This site asks an antibody to meet two kinds of chemistry at once. The target, a DUF1902 domain-containing protein from Saccharomonospora, presents aspartates whose charge is costly to bury without a partner, alongside aromatic and aliphatic side chains that favor nonpolar cover.

Target: MTQQIELMLRFDWGAGPFWVSVDQSISDDYSVEDITEVIAVSEVLLAEIAAWNQRYQQTFDHADPASSGIADPEKQKQWVDEGLQLARRLKYEVGPAVQVTYVPLGGQESIISA

Starting antibody Fv: VH: QVQLQESGPGLVAPSQSLSITCTVSGFFRSIRNVNWVRQPPGKGLEWLGMITEEDFTDYNSALKSRLSISKDNSKSQVFLKMNSLHTDDTARYYCARSKRKMPEYWGQGTTVTVSS VL: DIVLTQSPASLSASVGETVTITCRASGNDSEYMAWYQQKQGKSPQLLVYYQGRLLDGVPSRFSGSGSGTQYSLKINSLQPDDFGSYYCQHSIQGIRTFGGGTKLEIK

Predicted structure:
Amino acid sequence: MTQQIELMLRFDWGAGPFWVSVDQSISDDYSVEDITEVIAVSEVLLAEIAAWNQRYQQTFDHADPASSGIADPEKQKQWVDEGLQLARRLKYEVGPAVQVTYVPLGGQESIISA
Amino acid sequence: QVQLQESGPGLVAPSQSLSITCTVSGFFRSIRNVNWVRQPPGKGLEWLGMITEEDFTDYNSALKSRLSISKDNSKSQVFLKMNSLHTDDTARYYCARSKRKMPEYWGQGTTVTVSS
Amino acid sequence: DIVLTQSPASLSASVGETVTITCRASGNDSEYMAWYQQKQGKSPQLLVYYQGRLLDGVPSRFSGSGSGTQYSLKINSLQPDDFGSYYCQHSIQGIRTFGGGTKLEIK
């Protein structure tokens, strides 16, 4: 029997950016370093997702957490749009059998079509 | 469906040891980080310790000499042991599994009474 | 170890009011602050993580804020379902500490 894998790309502080459910399990997060335990993803795409994720993760201000994030709305939109393009590439690599969703920061999730 | 379930002895005599088992289910990625927390009757929550996915352990410094946390990944179980019990160790004992590095999924807890 | 001083210890308010619960850390570097709700006879439930992020499904009338050593949980427009106890929880280097708790009673 083929496992049913649901893969989500979603930013969260100190977690993810991959969120995986296998055969309807409760979803859990995976880093770029451990996602290949579950799903094959090219090193090039993993490096790009890691860099994308790190650019937002590093905005966390431990001294003033309320000021964390990308303050410029236009730059935040650009970062969110980059995430969508990475999710589309992810869908292309993992194929039709793996459902891929993208959850934009501050927005609603969408299933990524092949 | 229950994702974490504590199983303990109920009643234990002072000076004896307490053993509680936490069984984790419903996740593909196994145990992750599991924390133990207790709550004496009518009192607040007290963190006891945790075991990480990588088998590192950390403990509440005030209780460290009496605590031991271990796990069996093949059974999806985490174990709490506390030695040299006092009556003020009477509490409801919870296990809680992490998500987002935070204790997010909690068991219902099991009550342990330490009494002669 | 971090000591968390949570205040008030108990609080009564009417439906529709806004309340604020505070939590002060003893001044060591903090990685994370979280807030939990515990209804009578139930397990704690995570509400807020990373100082201000709401867990999915938590109503937006809850908000967490704070930095450094001072943190708060605000509940706007109290509902009857908000009755219960609230705990802040601080995490540093894997060590976790809970505040003493706040019992919220609705008039």

Every structure here is predicted, and every binding outcome is inferred from those predictions, not measured. Numbering runs sequentially along each chain. The starting design is the initial incumbent, against which a candidate is compared.

The first candidate combines heavy-chain Arg97→Ile and Arg100→Ser. The arginines form salt bridges with target Asp28 and Asp12, respectively, and the second also lies against target Ala15 and Trp19. Predicted affinity decreases sharply, and no reliable complex emerges. Losing both charge pairs is a plausible cause.

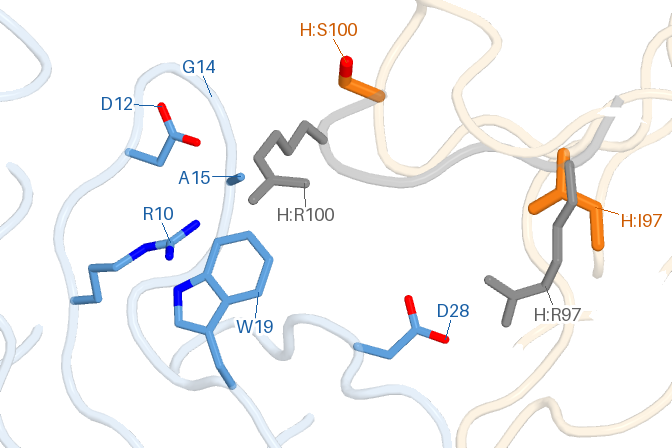
Heavy-chain Arg97→Ile and Arg100→Ser are overlaid on the earlier pose near target Asp12, Trp19 and Asp28, with old side chains gray, new ones orange and target residues blue. Only one of the repeated predictions is pictured each time, with dashes for its possible hydrogen bonds; some don't hold up in repeat predictions, and the text doesn't count them.

Next come heavy-chain Phe27→Ile, at a contact with target Ile26, and Arg100→Tyr, at the bridge to target Asp12. The result is a large decrease in predicted affinity. Isoleucine keeps its contact, and tyrosine hydrogen-bonds to target Arg10 and Asp12. Neutral bonds may be a poor replacement for the salt bridge, though either substitution could be responsible.

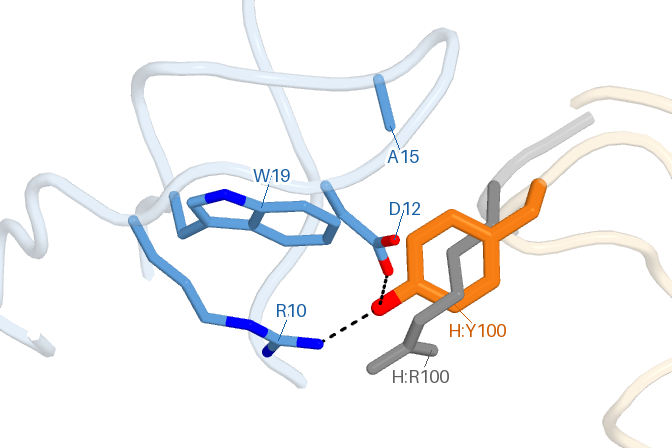
Heavy-chain Arg100→Tyr is shown with target Arg10, Asp12, Ala15 and Trp19.

Heavy-chain Phe27→Ser and light-chain Arg53→Asp replace residues resting on target Ile26 and Trp13, respectively. Predicted affinity decreases steeply. The antibody docks differently, with serine grazing target Glu37 and aspartate finding no lasting partner. Short polar groups probably cover those hydrophobic residues poorly.

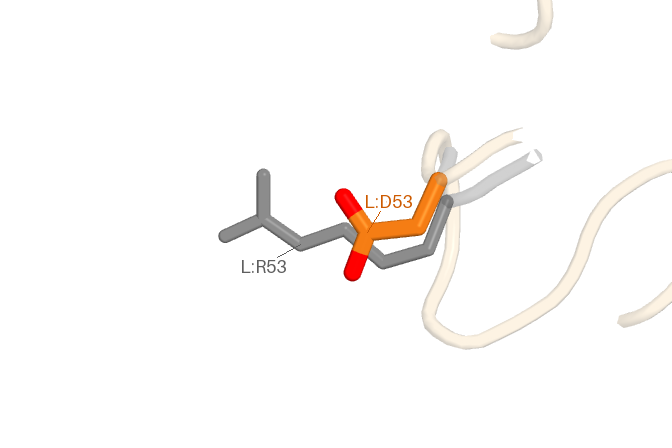
Light-chain Arg53→Asp is shown with the old binder laid onto the new pose.

Another candidate pairs heavy-chain Phe56→Asn, which has no regular target contact, with Lys99→Gln, where lysine touches target Trp19 and hydrogen-bonds to Ser27. Predicted affinity increases, making this the incumbent. Glutamine keeps a bond to the target Ser27 backbone and adds one to Asp28, while asparagine makes no contact. The amide may suit this polar stretch, but its contribution is not isolated.

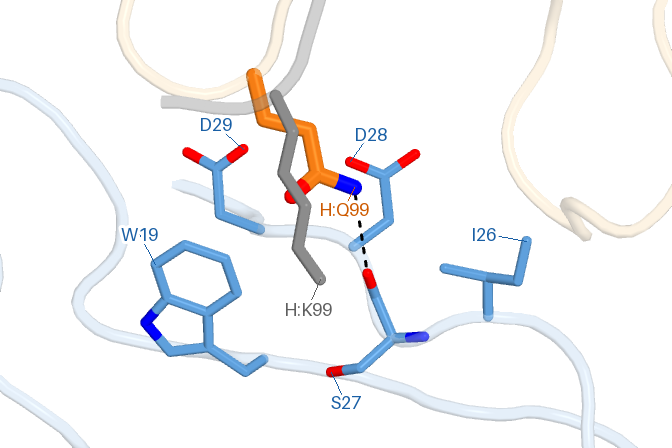
Heavy-chain Lys99→Gln is shown with target Trp19, Ser27 and Asp28.

Heavy-chain Arg29→Gly comes with light-chain Gln51→Ile and Arg53→Asn. The heavy-chain arginine spans target Asp28 to Tyr30 and pairs with Asp34; the light-chain residues touch target Pro65 and Trp13. Here predicted affinity decreases. In a shifted pose, isoleucine adds target Phe60 and His62 and asparagine stays on Trp13, apparently too little to offset the contacts glycine gives up.

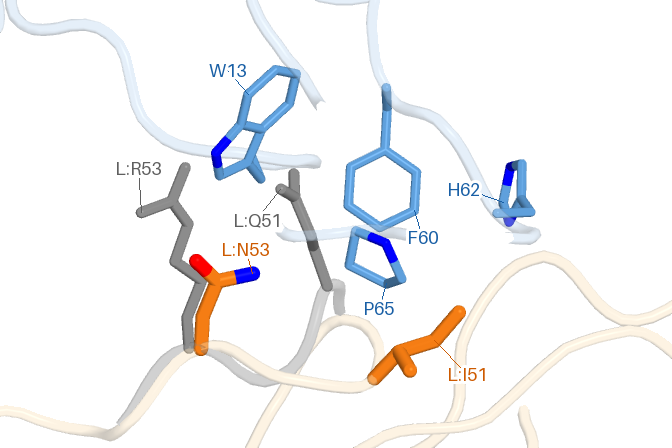
Light-chain Gln51→Ile and Arg53→Asn appear near target Trp13, Phe60, His62 and Pro65, with the old binder laid onto the new pose.

Heavy-chain Arg32→Thr replaces the partner of target Asp28 and Asp29, while light-chain Tyr50→Ser replaces a ring that covers target Trp13 and hydrogen-bonds to its backbone. Predicted affinity decreases greatly, with no dependable docking. Both replacements are probably too short to reach the former partners.

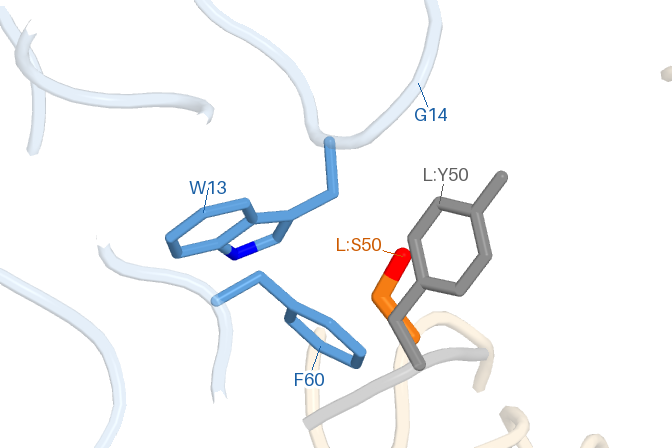
Light-chain Tyr50→Ser is overlaid on the earlier pose beside target Trp13, Gly14 and Phe60.

Heavy-chain Phe27→His and Tyr105→Ala alter two rings that touch target Ile26. A large decrease in predicted affinity follows. Histidine only brushes target Asp28, alanine makes no stable contact, and heavy-chain Gly26 loses its backbone bond. Uncovering target Ile26 likely contributes.

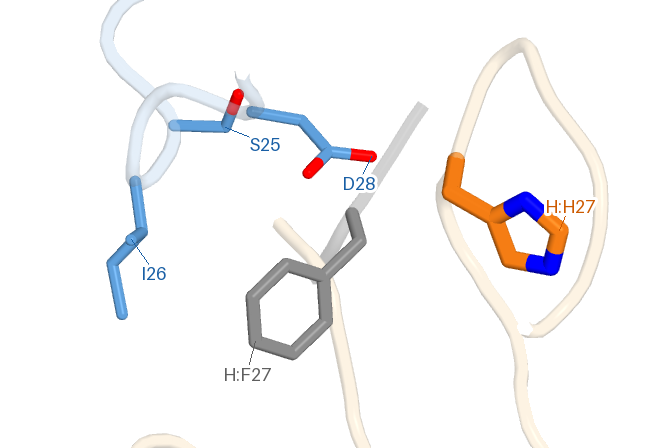
Heavy-chain Phe27→His is shown with target Ser25, Ile26 and Asp28.

Heavy-chain Arg29→Ile and light-chain Arg53→Leu put aliphatic groups at the salt bridge to target Asp34 and the contact with target Trp13. Predicted affinity decreases markedly, and the model cannot place the antibody with confidence. Isoleucine's inability to pair with a carboxylate may matter.

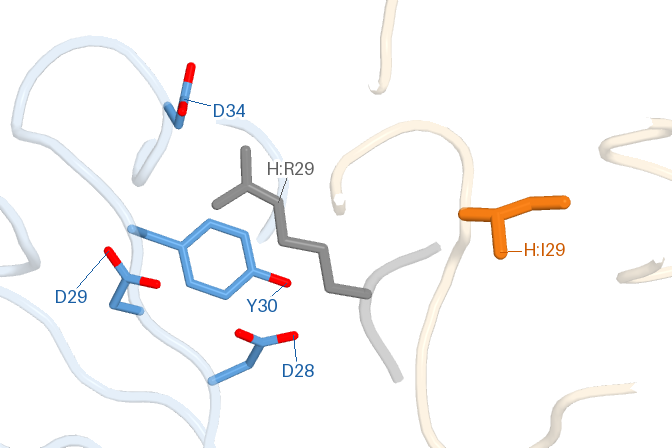
Heavy-chain Arg29→Ile is overlaid on the earlier pose near target Asp28, Asp29, Tyr30 and Asp34.

The next candidate carries heavy-chain Arg97→Trp and Tyr105→Arg with light-chain Arg53→Val. The original residues meet target Asp28, Ile26 and Trp13, respectively. Predicted affinity decreases by a wide margin. The pose moves: tryptophan settles on target Ile26, the new arginine scarcely reaches it, and valine touches Trp13 and Phe60. This packing seemingly cannot replace the lost salt bridge.

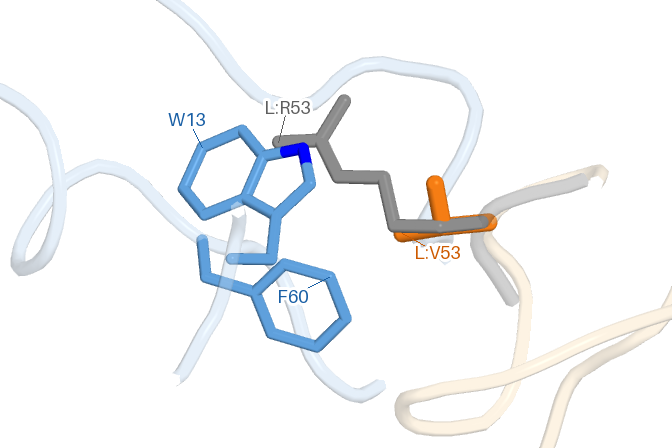
Light-chain Arg53→Val appears beside target Trp13 and Phe60, with the old binder laid onto the new pose.

Heavy-chain Phe27→Ala, Phe28→Met and Tyr105→Ser accompany light-chain Ser30→Arg. Heavy-chain Phe28 nestles against target Val22 and Val38, the other rings touch target Ile26, and the light-chain serine skims target His62. The decrease in predicted affinity is large, and no trustworthy pose remains. Removing so much aromatic surface probably undermines the hydrophobic contacts.

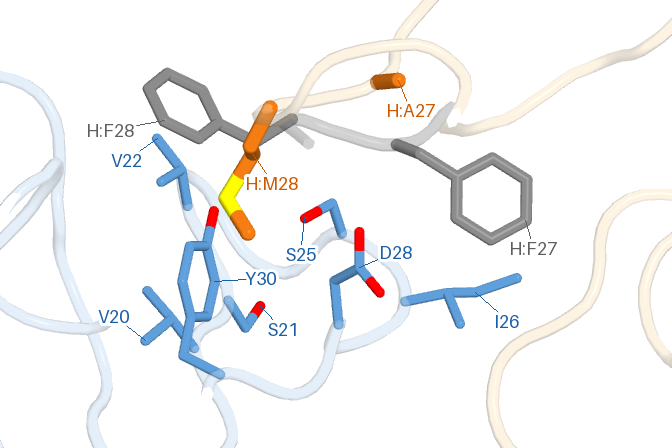
Heavy-chain Phe28→Met and Phe27→Ala are shown with target Val20, Val22 and Ile26.

Heavy-chain Phe28→Leu and Gln99→Asp join light-chain Tyr50→Leu, changing contacts with the target's valines, Ser27 and Asp28, and Trp13, respectively. Predicted affinity decreases substantially. Both leucines find nonpolar partners, but the aspartate sits near target Asp28 and Asp29. Charge repulsion is a likely contributor, alongside the loss of tyrosine's hydrogen bond.

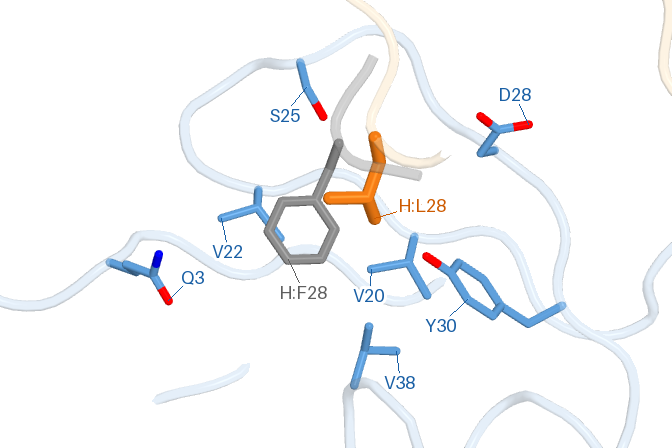
Heavy-chain Phe28→Leu is shown with target Val20, Val22, Tyr30 and Val38.

Heavy-chain Glu54→Lys arrives with light-chain Met33→Phe, Gly52→Ala and Arg53→His. Of the original residues, only the arginine consistently touches the target, at Trp13. Predicted affinity increases, and this candidate becomes the incumbent. Alanine reaches target Pro65 and Ala66, while histidine both packs against and hydrogen-bonds to Trp13. The lysine and phenylalanine make no steady contact. A closer light-chain fit may outweigh hydrogen bonds lost elsewhere, including that from heavy-chain Gln99 to target Asp28.

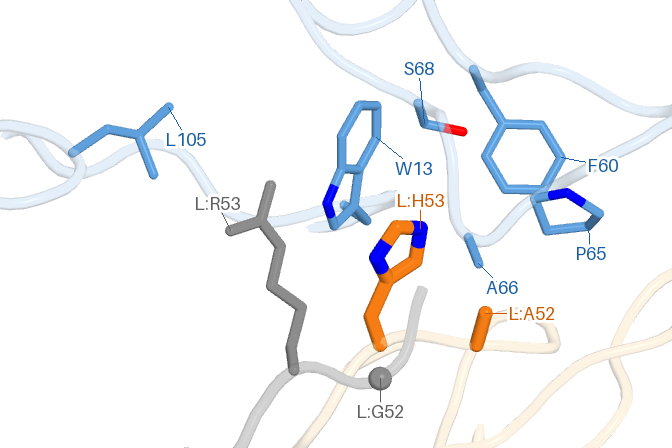
Light-chain Arg53→His and Gly52→Ala are shown with target Trp13, Phe60, Pro65 and Ala66.

Heavy-chain Arg29→Gly and Ser30→Pro are combined with light-chain Gln51→Ile. The arginine bridges to target Asp34, the serine has no regular partner, and the glutamine touches target Pro65. Predicted affinity decreases. Neither glycine nor proline engages the target, while isoleucine meets target Phe60 and His62. As the pose shifts, heavy-chain Arg32 takes over target Asp34, but several contacts with Ile26 vanish, perhaps because the loop is reshaped.

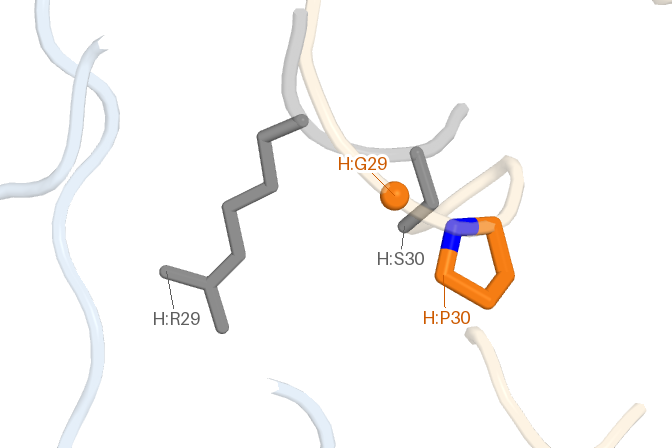
Heavy-chain Arg29→Gly and Ser30→Pro are shown with the old binder laid onto the new pose.

Heavy-chain Arg29→Tyr and light-chain His53→Lys exchange the partners of target Asp34 and Trp13. Predicted affinity decreases strongly, leaving no credible complex. The lost charge pair and the lost ring contact could each contribute.

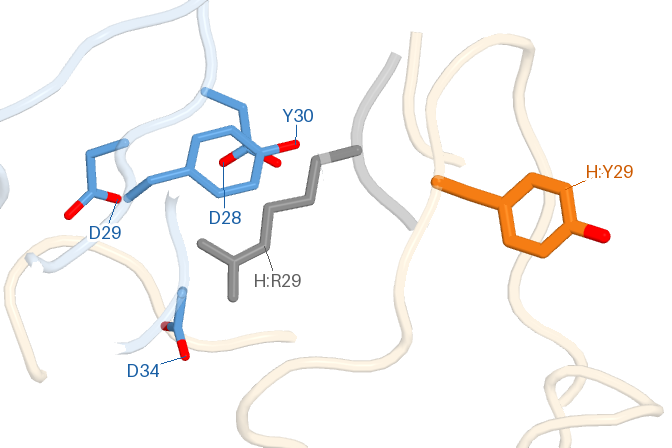
Heavy-chain Arg29→Tyr is shown with target Asp28, Asp29, Tyr30 and Asp34.

Heavy-chain Arg32→Lys, Glu53→Leu and Ser98→Glu come together. The arginine pairs with target Asp28 and Asp29; the other two lack steady contacts. Predicted affinity increases, giving a new incumbent. In a shifted pose, lysine keeps the bridge to target Asp29, leucine packs against Tyr30, Asp34 and Glu37, and the new glutamate remains unengaged. Heavy-chain Phe28 also gains target Ile5 and Val20. Extra packing and one fewer carboxylate near the target's acids may explain the gain.

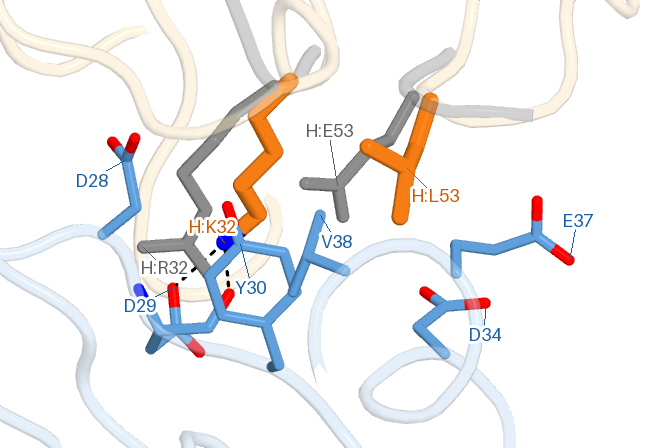
Heavy-chain Arg32→Lys and Glu53→Leu appear near target Asp29, Tyr30, Asp34 and Glu37, with the old binder laid onto the new pose.

This incumbent is the best design overall, with predicted affinity far above the start. It retains heavy-chain Lys32, Leu53, Lys54, Asn56, Glu98 and Gln99, plus light-chain Phe33, Ala52 and His53.

Final design: VH: QVQLQESGPGLVAPSQSLSITCTVSGFFRSIKNVNWVRQPPGKGLEWLGMITLKDNTDYNSALKSRLSISKDNSKSQVFLKMNSLHTDDTARYYCAREQRKMPEYWGQGTTVTVSS VL: DIVLTQSPASLSASVGETVTITCRASGNDSEYFAWYQQKQGKSPQLLVYYQAHLLDGVPSRFSGSGSGTQYSLKINSLQPDDFGSYYCQHSIQGIRTFGGGTKLEIK

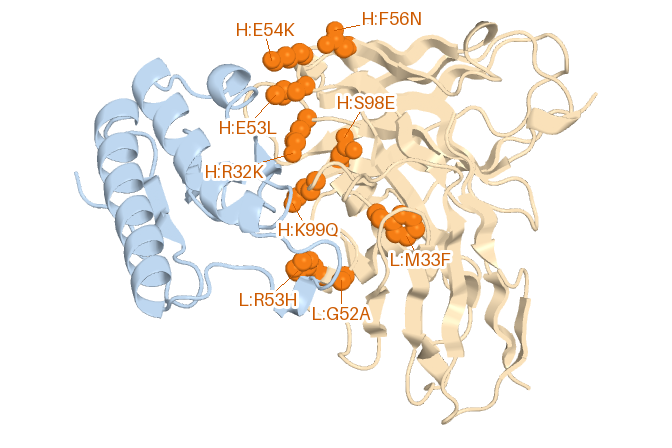
The final complex shows the target in pale blue, the binder in pale orange and side chains that differ from the start as orange spheres.

The predictions favor positive charges facing the target's aspartates: heavy-chain Arg100 at Asp12, Arg97 at Asp28, Lys32 at Asp29 and Lys54 at Asp34. Heavy-chain Arg29 is also worth keeping, although it now contacts target Val38, and neutral Gln99 suits the target Ser27 backbone.

They also favor nonpolar cover, with heavy-chain Phe28 in the target's valine-rich patch, Tyr105 on target Ile26 and Leu53 on target Tyr30. Light-chain Tyr50 and His53 supply rings for target Trp13 and Phe60, and small Ala52 fits against target Pro65. Because substitutions always came in groups, these preferences remain inferences. The predictions argue against neutralizing the salt bridges, trimming the contacting rings or pointing a carboxylate at target Asp28 and Asp29.